Binding a DUF222 domain-containing protein from Actinomycetes: a worked case in antibody recognition

The target is a DUF222 domain-containing protein from Actinomycetes; the sequence shown may be one domain of it.

Target: MSRSEGRPTLVRATDAAAGLKSGTWESVHALAVLAMVSRDSSVLERAHTTAAGLKPGTWESVVALARLAEAEQDLGSIA

Starting antibody Fv, heavy chain then light chain, with residues numbered sequentially along each chain: VH: QVQLKQSGPGLVQPSQSLSITCTVSGFSLTDLGVHWVRQSPGKGLEWLGVIFENGNTTYNTPFTSRLSINKDNSKSQVFFKMNSLQSNDTAIYYCARPSRYFKGVMDYWGQGTLVTVSA VL: DILLTQSPVILSVSPGERVSFSCRASQSVDVHLHWYQQRTNGSPRLLIKYVKTLESGIPSRFSGSGSGTDFTLSINSVESEDIADYYCQQHKTAPLTFGAGTKLELK

The two are predicted to dock like this:
């Protein structure tokens, strides 16, 4: 994998995540996926903090929370 | 303020049972479980088991026949009982809280209960 | 069971020196490796979770690195309050296991 042409995609994703807004399903979804691929527990913590503001009862919030649960299983659960 | 407070130290005769009560504050036992770990000169830090928020338990294999962990959510108490103690069970016994999102990591610990099994 | 081997058994350093603690796992634990501090007569205190993430309230002079089987805890400038035993712990595979510890002492 060449690094000479630009920054690695994961670094770019991590940098882009800095602008995500709290309390949105898009942000929860993006942070959950980023936590899993980056193996970074601090991203998972931020995903949970971001999720605290989600409104219940929308299909989008359900999908985002399901991705967060997947990230918890991947990183946070006792195997 | 999260705290885990354990019942006092004990002198236990061989073949008898050990009981320790861990009283928690600053969090609910319906939200988080409690781990048990002991520390001895011979084996160092040794994980004994966990009671989860839903009441399910997992015990480290050597202890499955003699260890029982129960709780009372309304009293914020976890009860640790181990039967058939021998001298090599002499240790400091800890209860510890898992991190909220990282349940294999223990972020708050009780003060420890020294248990001495007489020879 | 996953064996965690910590080295050295004792570290003797002068105040202000950089020190590193080694933890080696008998098989890969991925990033599921954590560090605890235990002062004399105290309970274990979580320092670092998931290799490198400092727990809230832990001084920035502590850092962690590694992955897979080889892990390092570092203190970039040792202070007297850092005199303690240090343990690594994994939770990739049950049962949870701890290393035997490294004692930090001042010269």
């Amino acid at each position: 994998m060449s690094r000479s042409e630009g920054r690695p995609t994961l670094v770019r994703a991590t940098d882009a995540a800095a602008g995500l807004k709290s309390g949105t399903w898009e942000s929860v979804h993006a942070l959950a996926v980023l936590a899993m691929v980056s193996r970074d527990s601090s991203v998972l913590e931020r995903a949970h903090t971001t999720a605290a503001g989600l409104k219940p009862g929308t299909w989008e919030s359900v999908v985002a929370l399901a991705r967060l649960a997947e990230a918890e299983q991947d990183l946070g659960s006792i195997a | 303020q999260v705290q885990l407070k354990q019942s006092g130290p004990g002198l236990v005769q061989p073949s008898q049972s050990l009981s320790i009560t861990c009283t928690v504050s600053g969090f609910s036992l319906t939200d988080l479980g409690v781990h048990w770990v002991r520390q001895s000169p011979g084996k160092g830090l040794e994980w004994l088991g966990v009671i989860f928020e839903n009441g399910n338990t997992t015990y480290n294999t050597p202890f499955t026949s003699r260890l029982s962990i129960n709780k009372d959510n309304s009293k914020s108490q976890v009860f640790f009982k181990m039967n058939s103690l021998q001298s090599n069970d002499t240790a400091i016994y800890y209860c510890a809280r898992p991190s909220r999102y990282f349940k294999g990591v223990m972020d708050y610990w009780g003060q420890g209960t020294l248990v001495t099994v007489s020879a | 069971d996953i064996l965690l081997t910590q080295s050295p058994v004792i570290l003797s350093v002068s105040p202000g020196e950089r020190v590193s603690f080694s933890c080696r796992a008998s098989q890969s634990v991925d990033v599921h490796l954590h560090w605890y501090q235990q002062r004399t007569n105290g309970s274990p205190r979580l320092l670092i979770k998931y290799v490198k993430t400092l727990e809230s309230g832990i001084p920035s002079r502590f850092s962690g690195s590694g992955s897979g089987t080889d892990f390092t805890l570092s203190i970039n400038s040792v202070e007297s309050e850092d005199i303690a035993d240090y343990y690594c712990q994994q939770h990739k595979t049950a049962p949870l296991t701890f290393g035997a510890g490294t004692k930090l002492e001042l010269k």

The structures and binding effects described here all come from computation; none was measured in a laboratory.

The first candidate carries two light-chain edits: tyrosine in place of His32, in the first light-chain loop, and asparagine in place of Thr53, in the second. In the starting design, His32 packs against the target's Leu75, and Thr53 hydrogen-bonds to the target's Ser41. In this model, the pair of edits appears to leave the binder better at binding the target, and both are carried forward. Tyr32 keeps the packing on Leu75 and adds a hydrogen bond to the target's Arg39. Asn53 holds Ser41, adds a hydrogen bond to the target's Glu45 and rests against Ser42. The likely reason is that both new side chains combine polar groups with enough reach to serve a polar patch of the target, though the pair was tried together and neither can take the credit alone. One cost appears: light-chain Glu55 now lies close to the target's Glu45, and like charges repel.

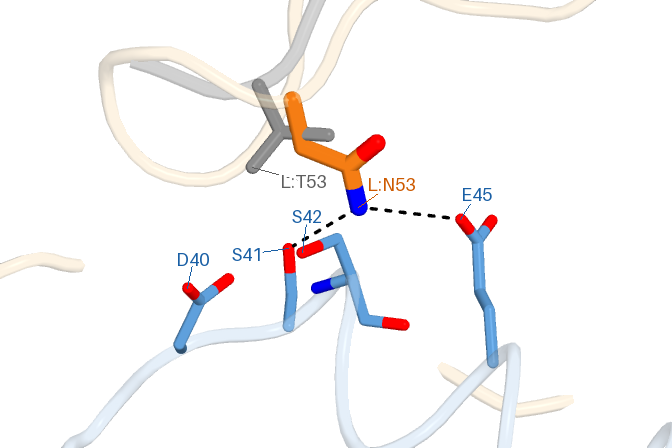
Close-up of asparagine in place of light-chain Thr53, with the old side chain in gray, the new one in orange and the target's Asp40, Ser41, Ser42 and Glu45 in blue. These views use one predicted model apiece and draw its polar contacts as dashes; the text follows the consensus of the predictions, so the two can differ.

The next candidate has a single edit, glutamine in place of light-chain Val31. This valine sits in the first light-chain loop and packs against the target's Arg39. Think of glutamine here as a severe downgrade to predicted binding; valine stays. The model finds no dependable placement for the variant, so no new contacts can be read from it. A plausible reason is that glutamine, longer and polar, does not suit a place where a compact nonpolar side chain lay against the arginine.

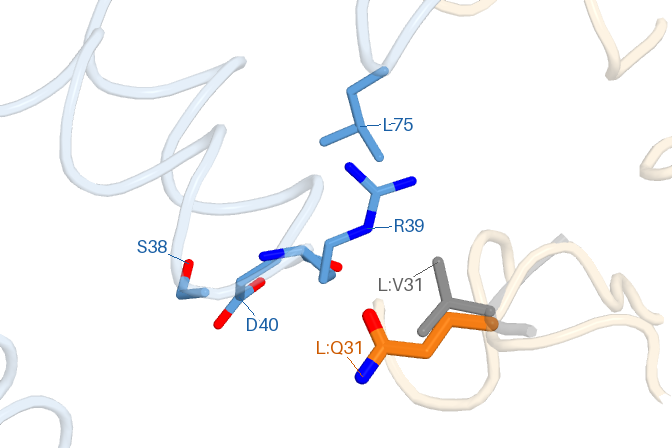
Close-up of glutamine in place of light-chain Val31, laid onto the earlier design's pose, with the target's Ser38, Arg39, Asp40 and Leu75.

Three edits come together in the following candidate: arginine in place of heavy-chain Lys103, histidine in place of light-chain Tyr32, and threonine in place of light-chain Asn53. The two light-chain edits restore the starting residues. In the best design so far, Lys103, in the third heavy-chain loop, makes a backbone-to-backbone hydrogen bond with the target's Gly76 and packs on Ile78; Tyr32 and Asn53 make the contacts described above. The triple variant is predicted to bind the target worse, and none of its edits is kept. Arg103 is left with only a slight touch on Gly76, His32 keeps Leu75 but not the hydrogen bond to Arg39, and Thr53 keeps Ser41 and Ser42 but not Glu45. Light-chain Lys49 does come to pack on Glu45. The lost hydrogen bonds probably matter, but the three edits cannot be separated.

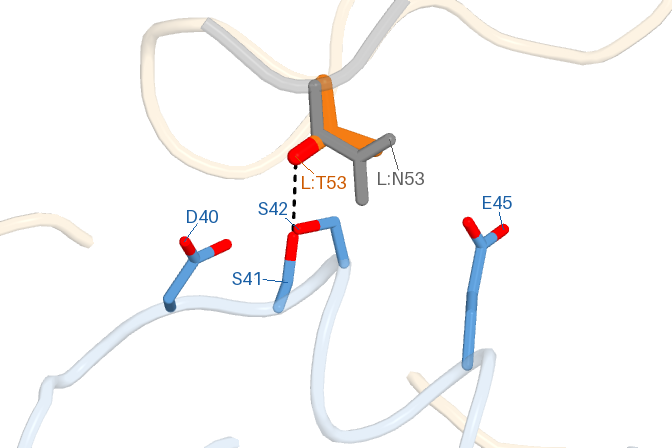
Close-up of threonine in place of light-chain Asn53, with the target's Asp40, Ser41, Ser42 and Glu45.

Another candidate puts serine in place of heavy-chain Phe102 and valine in place of light-chain Lys92. Phe102, in the third heavy-chain loop, packs against Ser41, Leu44 and Glu45 on a helix of the target. Lys92, in the third light-chain loop, only grazes the target's Ala79. With these two edits, the predicted hold of the binder on the target loosens greatly, and the best design so far stands. The complex is not modelled reliably enough to show what either new residue touches. Serine is small and polar and cannot replace the broad nonpolar surface of phenylalanine, which is the likelier cause given how little Lys92 touched, though the pair was not split.

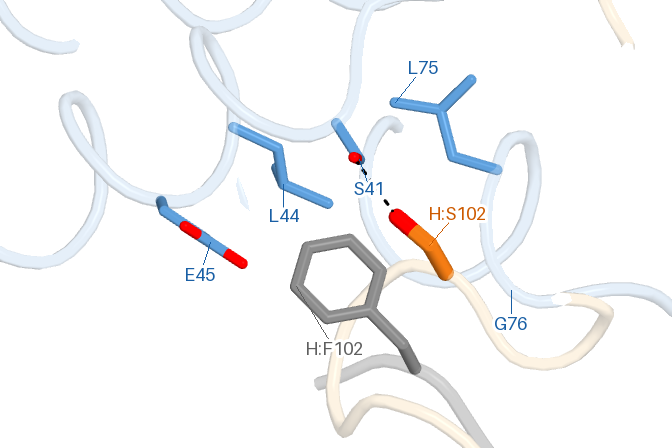
Close-up of serine in place of heavy-chain Phe102, with the target's Ser41, Leu44, Glu45, Leu75 and Gly76.

Light-chain Tyr50 is edited next, with valine in its place and nothing else altered. Tyr50 belongs to the second light-chain loop. It packs on the target's Ser41 and Leu75, and its side chain hydrogen-bonds to the backbone of Leu75. It seems that valine, when placed in the best design so far, is strongly unfavorable to predicted binding, so tyrosine remains. No trustworthy arrangement of the variant emerges. Valine has neither the ring nor the hydroxyl group, so it probably forfeits both the packing and the hydrogen bond.

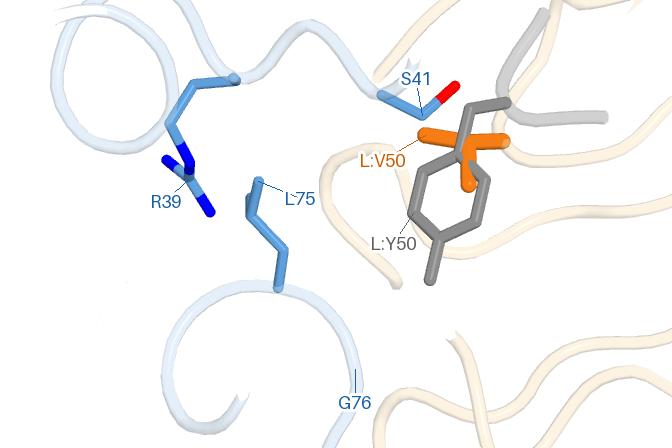
Close-up of valine in place of light-chain Tyr50, with the target's Arg39, Ser41, Leu75 and Gly76.

A candidate with leucine in place of heavy-chain Arg100 concerns a residue of the third heavy-chain loop that has no steady contact with the target. In this model, the edit appears to leave the binder worse at binding the target, and arginine is retained. Leu100 touches nothing steadily either, but the surroundings shift. Light-chain His91 gains a hydrogen bond to the backbone of Leu75 and light-chain Leu96 packs on Ile78, while heavy-chain Lys103 loses its backbone bond to Gly76 and light-chain Asn53 its packing on Ser42. The crowding of Glu55 and Glu45 also disappears. With gains and losses on both sides, the contacts do not settle why the outcome is worse; losing the bond at Gly76 may contribute.

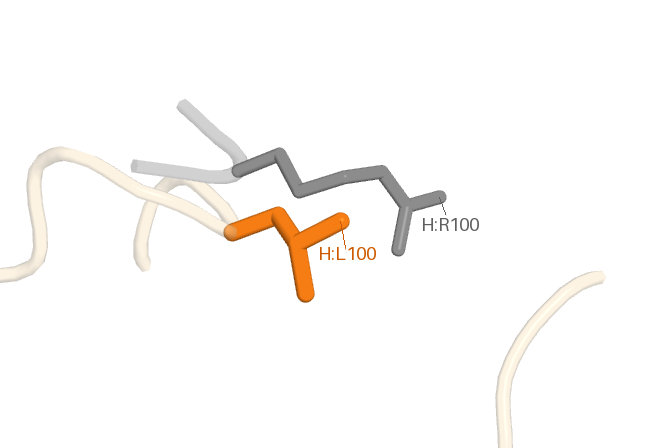
Close-up of leucine in place of heavy-chain Arg100; no target residue is close enough to be drawn.

Phe102 returns in a candidate with isoleucine in place of this heavy-chain residue and arginine in place of light-chain Lys92. The old contacts are as before: Phe102 against Ser41, Leu44 and Glu45, and Lys92 just brushing Ala79. Think of this pair as a large downgrade to predicted binding; it is not adopted. Again the model offers no reliable view of the new contacts. Isoleucine is nonpolar, yet it lacks an aromatic ring, which suggests that greasiness alone does not meet the need at position 102. The companion edit keeps its positive charge, but its share in the result remains unknown.

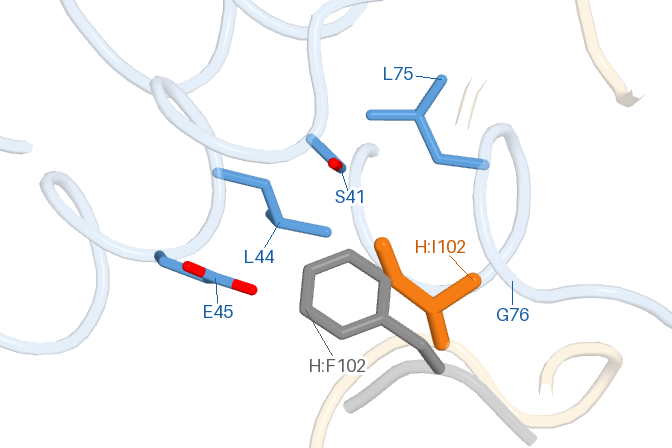
Close-up of isoleucine in place of heavy-chain Phe102, with the target's Ser41, Leu44, Glu45, Leu75 and Gly76.

Three neighbors in the third heavy-chain loop change at once in the next candidate: lysine in place of Arg100, phenylalanine in place of Tyr101, and tyrosine in place of Phe102. Arg100 has no steady contact, Tyr101 packs on the target's His48, and Phe102 holds its usual place against Ser41, Leu44 and Glu45. The triple variant is predicted to bind the target far worse, and the original trio stays. Its position on the target cannot be modelled dependably. The edits move a hydroxyl group from 101 to 102, so one possible cause is a polar group arriving where Phe102 had packed, but the blame cannot be divided among the three.

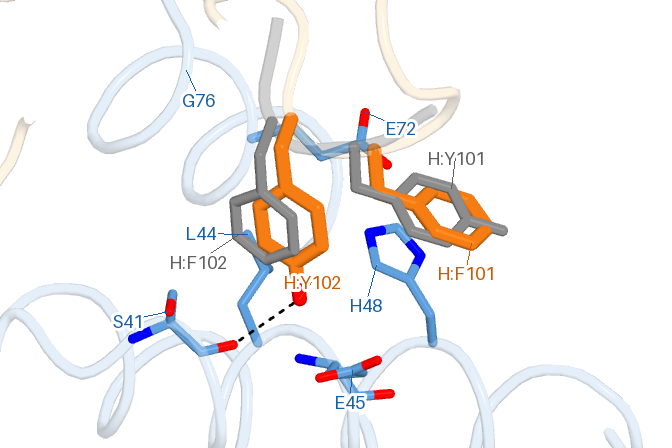
Close-up of phenylalanine in place of heavy-chain Tyr101 and tyrosine in place of heavy-chain Phe102, with the target's Ser41, Leu44, Glu45, His48, Glu72 and Gly76.

Light-chain Asn53 is now edited alone, with lysine in its place. Asn53 hydrogen-bonds to the target's Ser41 and Glu45 and packs on Ser42. With lysine there, the predicted hold of the binder on the target loosens greatly, and asparagine is kept. No settled contacts can be described for Lys53. On charge alone, lysine might seem welcome near Glu45, so the result suggests that its greater length and bulk fit poorly where a compact polar side chain had sat.

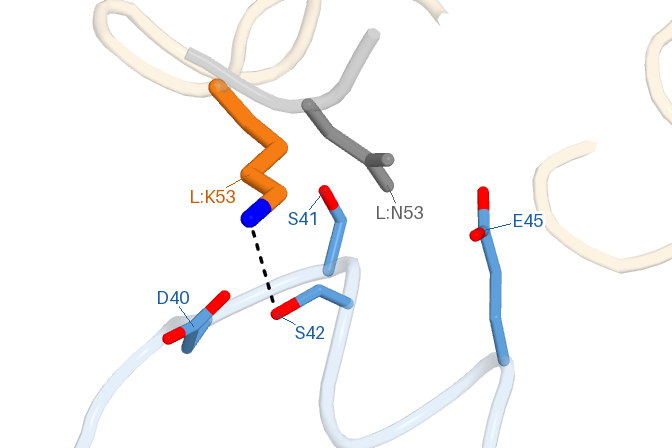
Close-up of lysine in place of light-chain Asn53, with the target's Asp40, Ser41, Ser42 and Glu45.

The following candidate has isoleucine in place of heavy-chain Pro98, near the beginning of the third heavy-chain loop. Pro98 makes no steady contact with the target. It seems that this edit, when placed in the best design so far, is favorable to predicted binding, and it is carried forward. Ile98 does not touch the target steadily either. The one recorded change is that light-chain Glu55 no longer crowds the target's Glu45, which may ease a repulsion. That cannot be the whole account, since the leucine edit at Arg100 brought the same relief and fared worse.

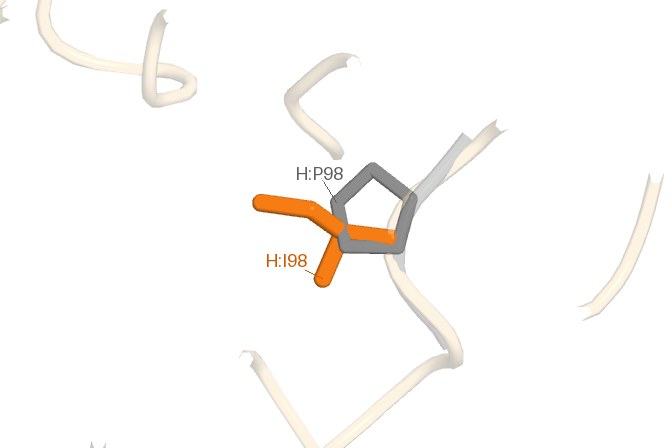
Close-up of isoleucine in place of heavy-chain Pro98; no target residue is close enough to be drawn.

Isoleucine also features in the next candidate, in place of heavy-chain Thr58. This threonine lies in the second heavy-chain loop, without steady contact with the target. In this model, the edit appears to leave the binder no better or worse at binding the target, and threonine stays. Ile58 makes no steady contact either, which fits an edit made away from the interface.

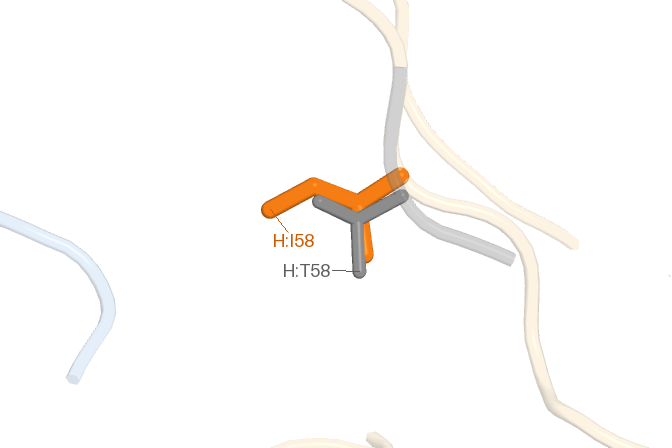
Close-up of isoleucine in place of heavy-chain Thr58; no target residue is close enough to be drawn.

Three edits then arrive together: leucine in place of heavy-chain Phe52, glutamate in place of light-chain Asp30, and glutamine in place of light-chain Leu96. Phe52, in the second heavy-chain loop, packs on the target's Ile78. Asp30, in the first light-chain loop, forms a salt bridge with Arg39, and Leu96, in the third, lightly touches Ile78. Think of the trio as an upgrade to predicted binding; all three edits are carried forward. The contacts do not readily explain this. Leu52 and Glu30 have no steady contact, and Gln96 still touches Ile78 only lightly. The recorded gain is a hydrogen bond from the side chain of light-chain His91 to the backbone of the target's Ser77, which may offset part of what is lost. No single edit can be credited.

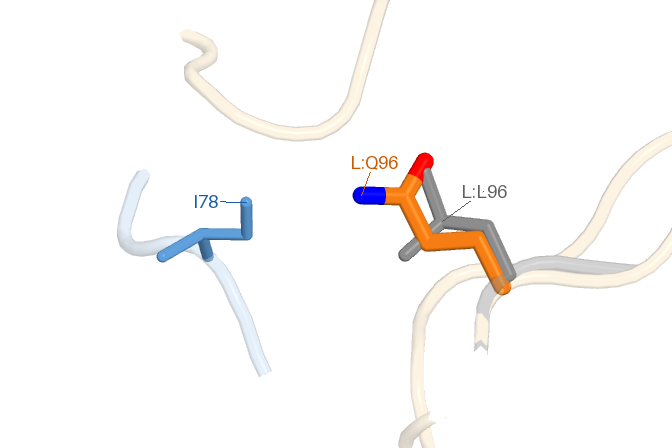
Close-up of glutamine in place of light-chain Leu96, with the target's Ile78.

Heavy-chain Glu53 is the subject of the next candidate, which has aspartate in its place. The residue sits in the second heavy-chain loop and makes no steady contact with the target. The aspartate variant is predicted to bind the target about as well, and glutamate is kept. Asp53 also stays clear of the target. The charge is the same and only the length differs, so little change is unsurprising.

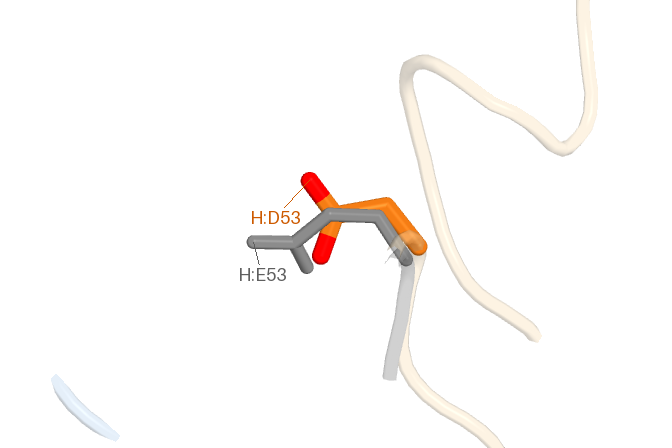
Close-up of aspartate in place of heavy-chain Glu53; no target residue is close enough to be drawn.

Two light-chain positions seen earlier change together in a candidate with threonine in place of Tyr32 and histidine in place of Asn53. Tyr32 hydrogen-bonds to the target's Arg39, while Asn53 bonds to Ser41 and Glu45 and packs on Ser42. With these edits, the predicted hold of the binder on the target loosens greatly, and both original residues remain. The model gives no dependable new contacts. Threonine is much smaller than tyrosine and histidine is bulkier than asparagine, so either swap could disturb the fit; the pair does not show which matters more.

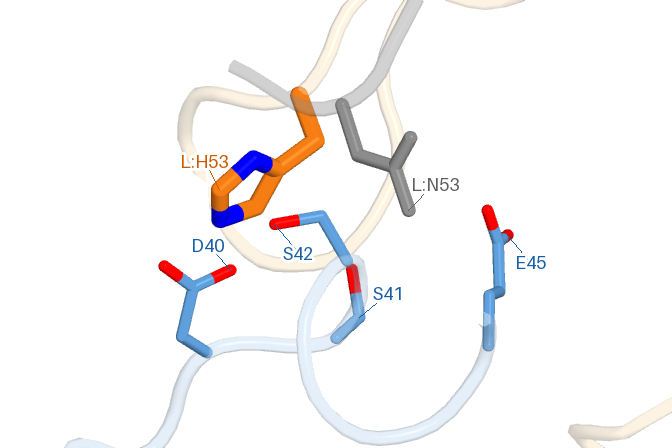
Close-up of histidine in place of light-chain Asn53, with the target's Asp40, Ser41, Ser42 and Glu45.

One more candidate has phenylalanine in place of light-chain His91, in the third light-chain loop, whose side chain hydrogen-bonds to the backbone of the target's Ser77. It seems that this edit, when placed in the best design so far, is unfavorable to predicted binding, and histidine stays. Phe91 packs on Ile78 instead, and heavy-chain Tyr101 loses its packing on the target's Glu72. Phenylalanine cannot make the side-chain hydrogen bond, and the new nonpolar contact apparently does not make up for it.

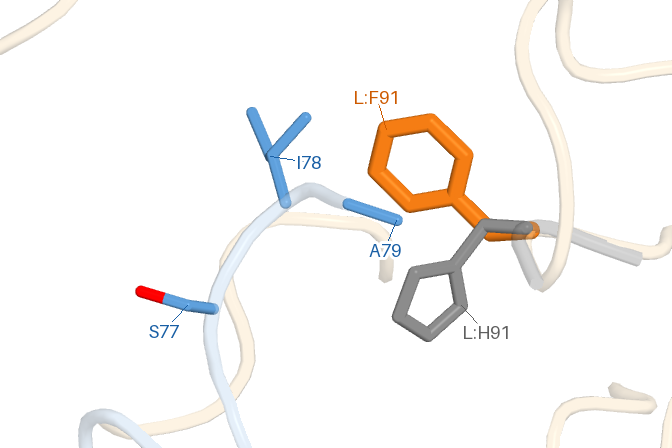
Close-up of phenylalanine in place of light-chain His91, with the target's Ser77, Ile78 and Ala79.

The overall best is therefore the design that took in leucine at heavy-chain 52, glutamate at light-chain 30 and glutamine at light-chain 96, on top of isoleucine at heavy-chain 98, tyrosine at light-chain 32 and asparagine at light-chain 53. It is predicted to bind far better than the starting design, though its modelled interface earns only moderate confidence.

Final design, heavy chain then light chain: VH: QVQLKQSGPGLVQPSQSLSITCTVSGFSLTDLGVHWVRQSPGKGLEWLGVILENGNTTYNTPFTSRLSINKDNSKSQVFFKMNSLQSNDTAIYYCARISRYFKGVMDYWGQGTLVTVSA VL: DILLTQSPVILSVSPGERVSFSCRASQSVEVYLHWYQQRTNGSPRLLIKYVKNLESGIPSRFSGSGSGTDFTLSINSVESEDIADYYCQQHKTAPQTFGAGTKLELK

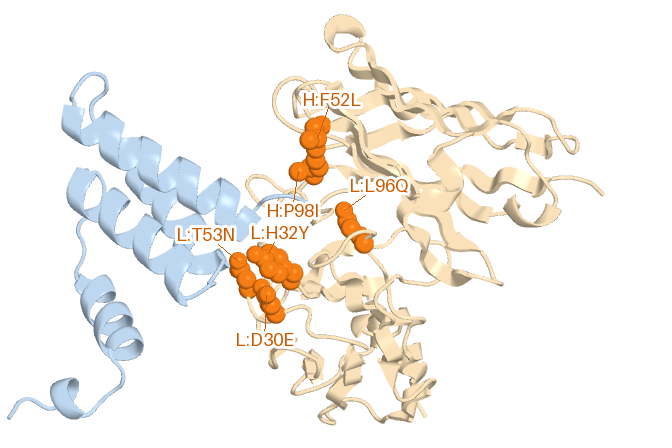
The whole final complex, with the target in pale blue, the binder in pale orange and the side chains that differ from the start shown as orange spheres.

What the predictions favor is a binder that sets aromatic side chains against the target's helices and surrounds them with well-fitted polar groups. Light-chain Tyr50 has the clearest support: valine alone is far worse there, so a ring with a hydroxyl group, able to pack on Ser41 and Leu75 and bond to the latter's backbone, looks valuable. Heavy-chain 102 appears to want phenylalanine against Ser41, Leu44 and Glu45. Serine, isoleucine and tyrosine all accompany large predicted losses, though always alongside other edits.

Light-chain 31 favors compact, nonpolar valine beside Arg39, and glutamine is best avoided. Light-chain 53 favors asparagine, small, polar and uncharged, near Ser41, Ser42 and Glu45. Lysine alone is far worse, while the evidence against threonine and histidine is shared with other edits. Tyrosine at light-chain 32 suits Arg39, with similar doubt, because it was never tested alone. Histidine at light-chain 91 is preferred to phenylalanine, which suggests keeping a polar partner for the backbone of Ser77.

At heavy-chain 103, lysine is the safer choice; its backbone bonds to Gly76 and it packs on Ile78, but arginine was tried only in company. The salt bridges from light-chain Lys49 to Glu45 and Lys52 to Asp40 suit the target's negative charges, although neither lysine was edited. Extra negative charge near Glu45 is a reasonable thing to avoid.

Residues away from the target deserve attention too. Isoleucine at heavy-chain 98 helps and leucine at heavy-chain 100 hurts, both without steady contact, while the edits at heavy-chain 53 and 58 change little. Nor is every visible contact essential: the packing of heavy-chain Phe52 and the salt bridge of light-chain Asp30 were given up together in a trio that the model still prefers.